The target is a glutamine amidotransferase domain-containing protein from Methanomicrobiales, and the binder is a nanobody.

Target sequence: MEQVLSERDCEYRIVRLYEGEVIPPVGTSPLIFLGGRMSVNDEREYPFLKGEKELIRRSIRAGAPVLGICLGAQLIASAFGQRVAPGIPERGWCGVDIIRNDLLPDCPDRLKVFHWHGETFDLPDGAELLAWGSEVPNQLYTLKTALGVQFHIEATPEIIETWTETLDENERERIRAGTPRYLDGSERFCREIVSLFLQGGA

Starting nanobody: EVQLLESGGGEVQPGGSLRLSCAASGFTFSEYFMHWYRQAPGKQREWVSTIFPEGNTFYAESVKGRFTISRDNAKNTLYLQMSSLRAEDTAVYYCARKDDEDPSLFVWGQGTLVTVKP

The predicted pose of the binder on its target:
Amino acid sequence: MEQVLSERDCEYRIVRLYEGEVIPPVGTSPLIFLGGRMSVNDEREYPFLKGEKELIRRSIRAGAPVLGICLGAQLIASAFGQRVAPGIPERGWCGVDIIRNDLLPDCPDRLKVFHWHGETFDLPDGAELLAWGSEVPNQLYTLKTALGVQFHIEATPEIIETWTETLDENERERIRAGTPRYLDGSERFCREIVSLFLQGGA
Amino acid sequence: EVQLLESGGGEVQPGGSLRLSCAASGFTFSEYFMHWYRQAPGKQREWVSTIFPEGNTFYAESVKGRFTISRDNAKNTLYLQMSSLRAEDTAVYYCARKDDEDPSLFVWGQGTLVTVKP
Repeated sequence: MEQVLSERDCEYRIVRLYEGEVIPPVGTSPLIFLGGRMSVNDEREYPFLKGEKELIRRSIRAGAPVLGICLGAQLIASAFGQRVAPGIPERGWCGVDIIRNDLLPDCPDRLKVFHWHGETFDLPDGAELLAWGSEVPNQLYTLKTALGVQFHIEATPEIIETWTETLDENERERIRAGTPRYLDGSERFCREIVSLFLQGGA
Repeated sequence: EVQLLESGGGEVQPGGSLRLSCAASGFTFSEYFMHWYRQAPGKQREWVSTIFPEGNTFYAESVKGRFTISRDNAKNTLYLQMSSLRAEDTAVYYCARKDDEDPSLFVWGQGTLVTVKP
């Protein structure tokens, strides 16, 4: 993610809401919502989730580009009243099918991307599905100026190694074997998504 | 050599129906995602519908409930059944698949013109 932003000369600031930092004011600046270990339904335990959802709603209504990755995609869906609940978990390199090749012109029809989630979401009213999965259908969507992506376009070898430390050796080795085969395609896809995001979904 | 040849276009009144066909050759048709796109005069080419090798179908919001994509793998033919046609559906319709070597490219047919009278 940072490398792609640097290639476009984008400046960015990280806000760590889980650590008590203040939710940014509504504006027209692009916003990226990353993952976390909580559920979007845990507002009592993590009160900042309410503020995050309100920021999402107001930013999209103001026309700001919004990108939600994994938990962030679920936050967008939840902010617009959709159910987020446990579903078929996906961990490691899993396939997705691209529906909207006109919006993602440099993508093949089918590719492997890195997943790390146990919850799934319904699409918000007015959303358009851009990528599909056979076990978890809602993989990538647009809603006005927002994009929600269930998988981790930001995955790096370092991230993958860190997250897989808790897996048994066979599963960890399977993911390691896939990384040199699929990482380049995933990084190319990340550039496509960032381009679409910065254009406000158009 | 890969070839896609659309047919079935023509003039129709609002509310009418047409069935477009795309004859495919030079590749294993059953293994490919197949797409319909359209281009209205003075506008950019836009996505209409996609069908997966497995048969799943997806539609642009503007055509949902009115258009049906299908495929006949035995005949290497892609179809678009259009009904409840509107003036805004007037366009050249193209069938397409992705290029094998460069995912930024499509292989396009020549197109078939659909005109819905105002």

The site combines a target loop, I99 through D109, with the strand residues D97, I98, R110, L129 and W132. Residues are numbered sequentially along each chain, not by an antibody scheme. Each trial makes one or more swaps in the parent, the best nanobody so far, and is ranked against it. All structures and changes in binding are predictions, not measurements.

## Trial 1

How does K98->Y, in the nanobody's CDR3, affect the ranking?

Result: It ranks far lower. The parent's K98 hydrogen-bonds to the backbone of target P105 and C107 and rests against D109. The tyrosine variant cannot be placed reliably on the target, which suggests that this loop suits a flexible, positively charged side chain better than a ring.

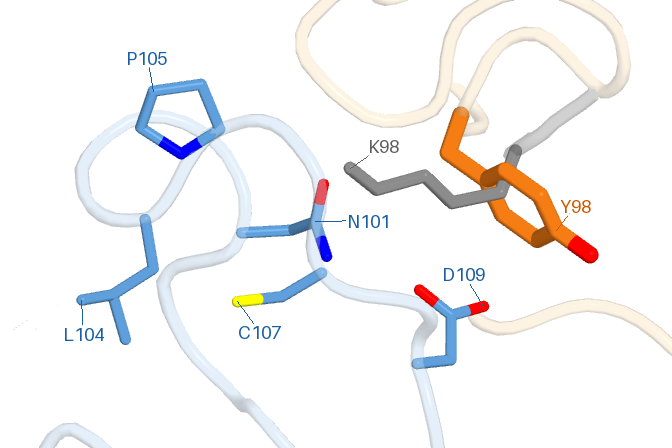
K98->Y is shown with the old side chain in gray, the new one in orange, and target residues including P105, C107 and D109 in blue. Each close-up shows one of several predicted models, with close polar atoms joined by dashes; the text follows the consensus of the predictions, so the two can differ.

## Trial 2

What happens with P103->E, also in CDR3?

Result: The variant ranks lower. Binder P103 lies against target P108, whereas glutamate yields no dependable model of the complex. Losing proline's rigidity may matter, as may adding negative charge near an acidic target loop.

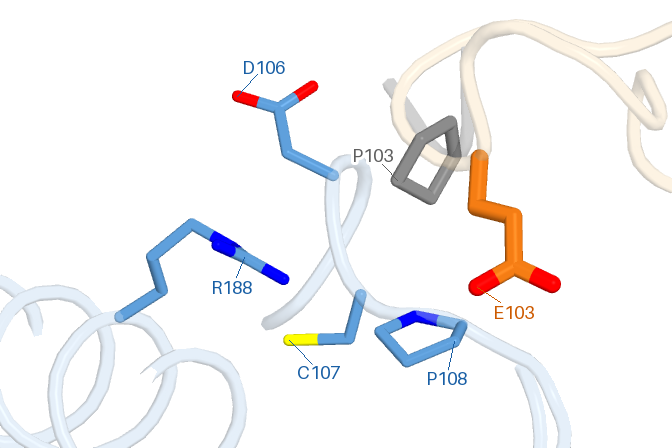
P103->E appears with target D106, C107, P108 and R188.

## Trial 3

Where does F58->W, in CDR2, place the design?

Result: It ranks higher and becomes the parent. Phenylalanine touches target I99 and W132, and tryptophan keeps both contacts while reaching L129. The larger ring system probably covers this hydrophobic patch more fully.

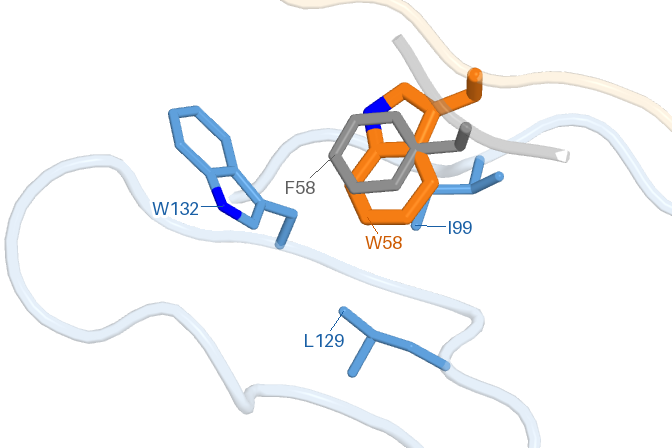
F58->W is drawn beside target I99, L129 and W132.

## Trial 4

How does the nearby CDR2 swap N56->W fare?

Result: This design ranks far lower. The parent's N56 sits against target W132, but with tryptophan the binding arrangement becomes uncertain. Aromatic rings can stack well, yet there may be too little room here, since binder F52 and W58 already meet the same target residue.

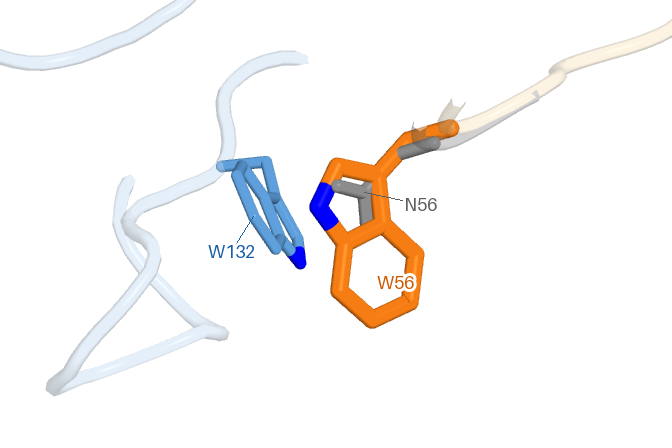
N56->W is shown with target W132.

## Trial 5

What does reversing a CDR3 charge with K98->D do?

Result: The ranking is far lower, and no reliable complex emerges. Unlike lysine, aspartate has no side-chain donor for hydrogen bonds to the backbone of target P105 and C107. Target D106 and D109 may also repel it.

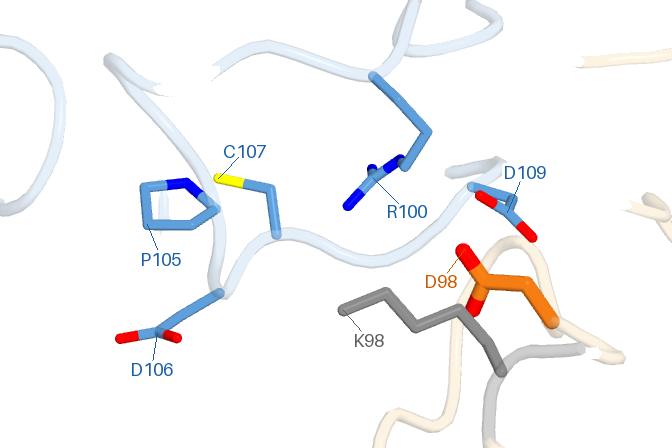
K98->D is laid onto the parent's pose, with target residues including P105, D106, C107 and D109.

## Trial 6

Does P103->N in CDR3 move the design up or down?

Result: It ranks far lower. In the current parent, P103 touches both C107 and P108 of the target, while asparagine touches only P108. Because a neutral replacement loses ground as glutamate does, proline's shape or stiffness is a likelier explanation than charge alone.

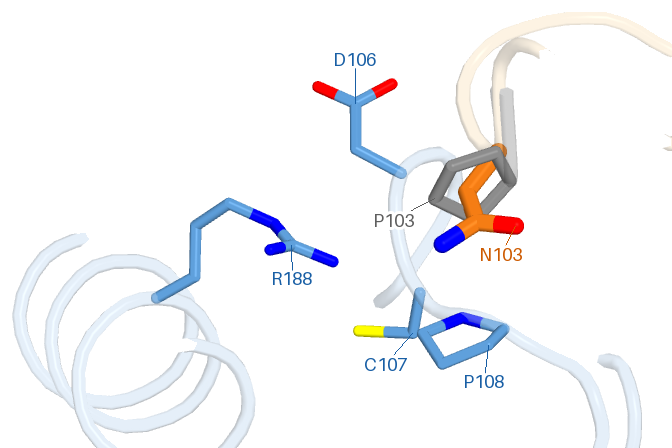
P103->N appears beside target D106, C107, P108 and R188.

## Trial 7

How does K98->S, a small polar swap in CDR3, compare with the parent?

Result: Serine ranks far lower and leaves the nanobody's placement unresolved. Its hydroxyl can donate a hydrogen bond, but probably cannot reach the backbone of target P105 and C107. All three replacements so far point to a need for lysine's combination of reach and positive charge.

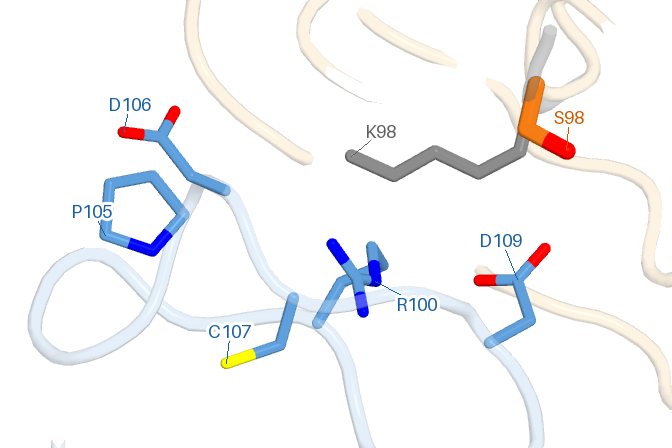
K98->S is overlaid on the parent's pose near target P105, C107 and D109.

## Trial 8

What is the effect of T50->L in CDR2?

Result: The design ranks far higher and is the new parent. Threonine makes no lasting contact with the target, whereas leucine packs against I99. Elsewhere, binder K98 gains a contact with target N101. The longer, nonpolar side chain plausibly fills a gap beside the hydrophobic patch that binder W58 covers.

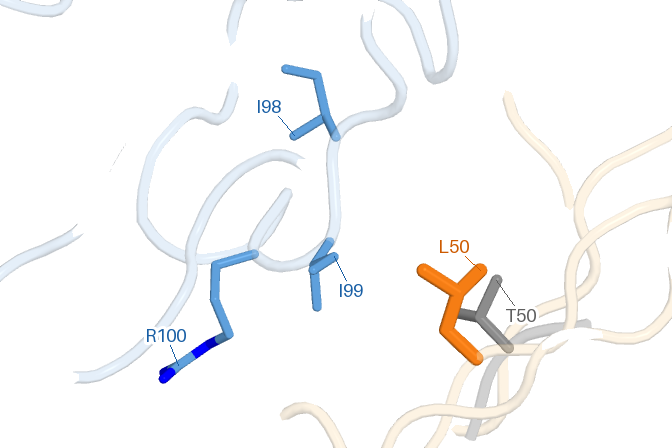
T50->L is shown with target I98, I99 and R100.

## Trial 9

Where does the CDR2 swap W58->I rank?

Result: Far lower than the parent. Tryptophan spans target I99, L129 and W132, while the isoleucine variant has no trustworthy bound model. Hydrophobicity alone seems insufficient, and the order of tryptophan, phenylalanine and isoleucine suggests a preference for a broad aromatic surface.

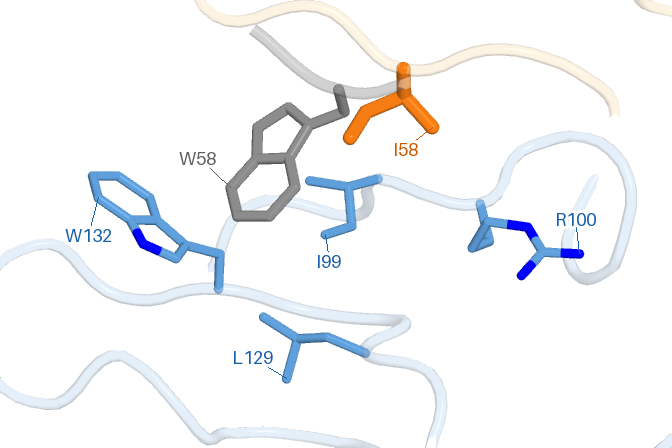
W58->I is drawn with target I99, R100, L129 and W132.

## Trial 10

How do E31->S + F52->I, in CDR1 and CDR2 respectively, fare together?

Result: The pair ranks higher, and both swaps carry forward. Binder position 31 has no stable target contact before or after. At 52, isoleucine keeps phenylalanine's contact with target W132 but gives up D97. Binder F106 now touches target N101, and binder W58 loses L129. These shifts do not clearly explain the gain, and neither swap can be credited alone.

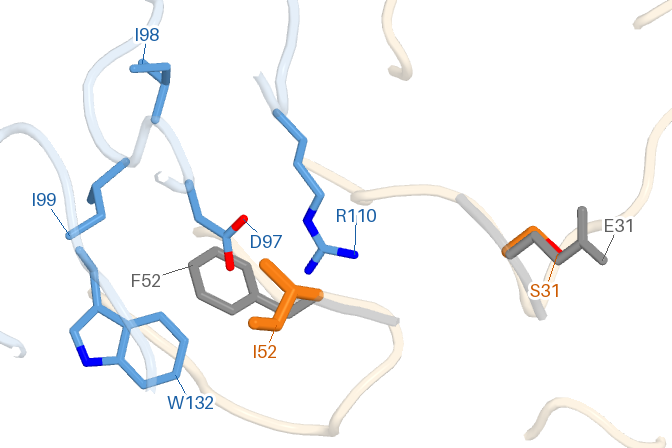
The close-up for E31->S + F52->I includes target D97, I99, R110 and W132.

## Trial 11

What follows from F106->K in the nanobody's CDR3?

Result: It ranks higher and takes over as parent. Phenylalanine only rests against target N101, while lysine also hydrogen-bonds to its backbone. Binder H35 and Y37 gain hydrogen bonds to N101 too. In exchange, H35 loses its bond to target D109, and binder K98 stops packing against N101 and D109. The new polar network around N101 appears to outweigh those losses.

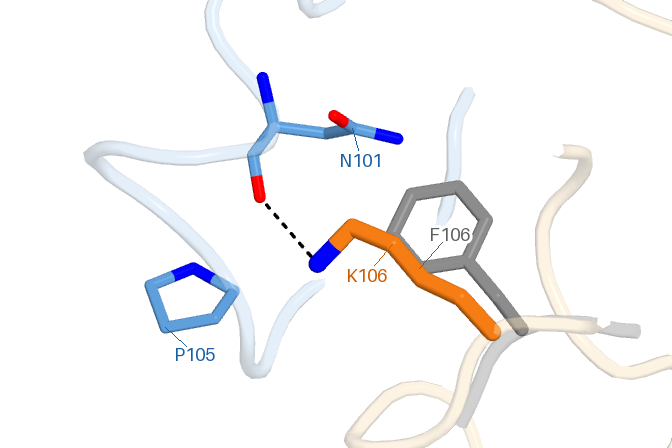
F106->K appears with target N101 and P105.

## Trial 12

What happens when CDR2 receives I52->K + E54->D?

Result: The combination ranks far lower. Position 52 trades its contact with target W132 for a salt bridge to D97, but brings positive charge close to target R110. Position 54 loses its salt bridge to R110.

Elsewhere, binder H35 and Y37 lose their hydrogen bonds to target N101, with H35 returning to D109, while binder W47 gains contact with N101 and W58 regains L129. Charge repulsion and lost polar contacts may both contribute, but this trial cannot separate the two swaps.

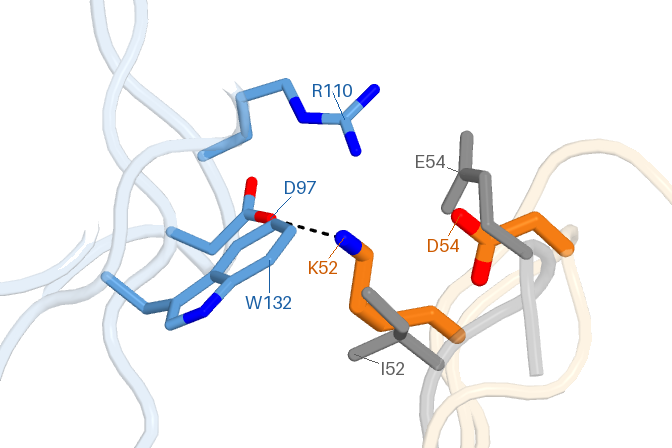
I52->K + E54->D is shown with target D97, R110 and W132.

## Trial 13

How does E54->D rank on its own?

Result: It ranks far lower. Both glutamate and aspartate form a salt bridge with target R110, so the contacts do not explain the drop. Aspartate is one methylene shorter and may reach only with poorer geometry. This swap alone is enough for a large loss, which leaves the effect of I52->K unsettled.

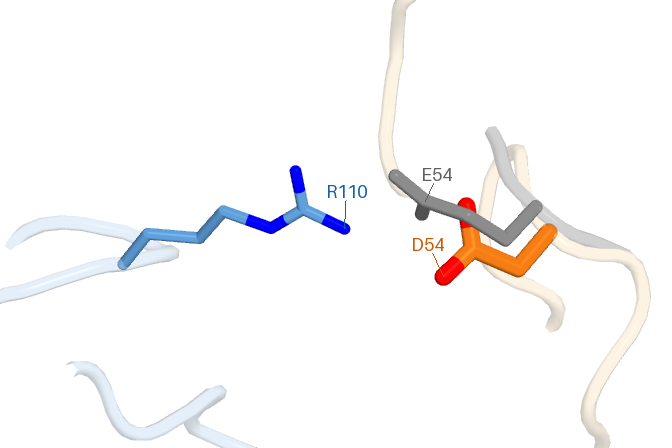
E54->D is drawn beside target R110.

## Trial 14

What comes of E54->S + K98->N, which makes a CDR2 and a CDR3 position neutral?

Result: Together they rank far lower, with no convincing bound arrangement. The parent uses E54 for its salt bridge to target R110 and K98 for hydrogen bonds to the backbone of P105 and C107. Both positions are sensitive in earlier trials, so either swap or both could be responsible.

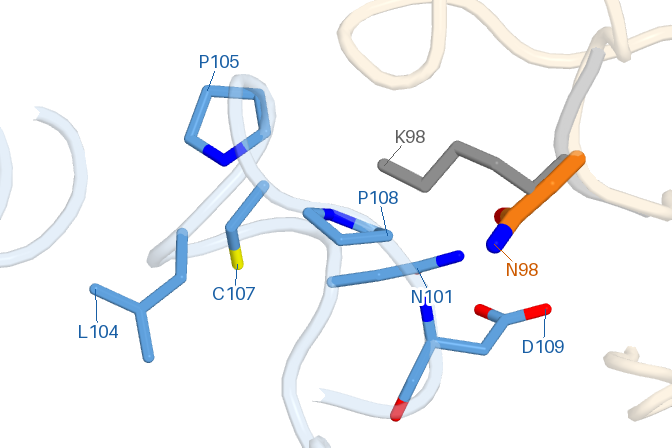
K98->N is laid onto the parent's pose among target residues including P105, C107 and D109.

## Trial 15

How does the design respond to F33->K + W58->F, in CDR1 and CDR2?

Result: It ranks far lower, and its position on the target is uncertain. In the parent, F33 lies against target D97, D109 and R110, and W58 against I99 and W132. Lysine removes a flat packing surface and may repel R110, while phenylalanine reverses the swap from trial 3. The share due to each is unknown.

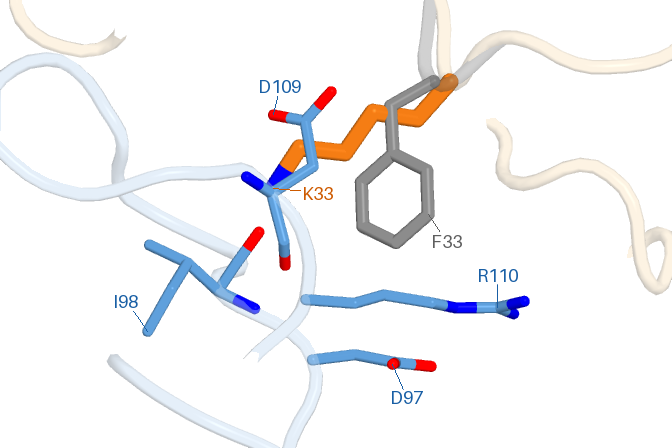
F33->K is overlaid on the parent's pose with target D97, I98, D109 and R110.

## The best design

The design from trial 11 is the best overall and ranks far higher than the start, with a confidently predicted interface. It carries E31->S + T50->L + F52->I + F58->W + F106->K.

Final nanobody: EVQLLESGGGEVQPGGSLRLSCAASGFTFSSYFMHWYRQAPGKQREWVSLIIPEGNTWYAESVKGRFTISRDNAKNTLYLQMSSLRAEDTAVYYCARKDDEDPSLKVWGQGTLVTVKP

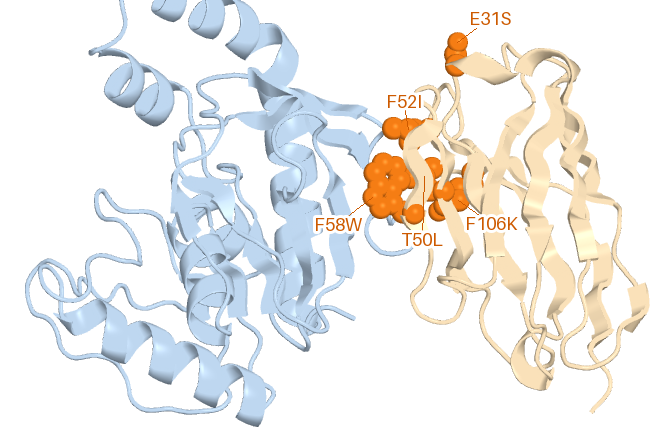
The whole final complex shows the target in pale blue and the nanobody in pale orange, with side chains that differ from the start as orange spheres.

## What this target wants

The predictions favor nonpolar cover for target I99 and W132: leucine at binder position 50 and a broad aromatic at 58, where tryptophan leads the residues tried. Binder I52 and N56 also meet W132, and framework W47 meets I99. Nearby, binder F33 lies across target D97, D109 and R110, although positions 33 and 52 are tested only in paired swaps.

Around that patch, they favor long, charged side chains on the binder: K98 for the backbone of target P105 and C107, E54 for target R110, and K106, joined by H35 and Y37, for target N101. Proline at binder position 103 suits target C107 and P108.

The predictions argue against replacing binder K98 or P103, shortening E54, putting tryptophan at 56 or using isoleucine at 58. Even a swap that preserves a charge and its salt bridge can sharply weaken predicted binding at this site.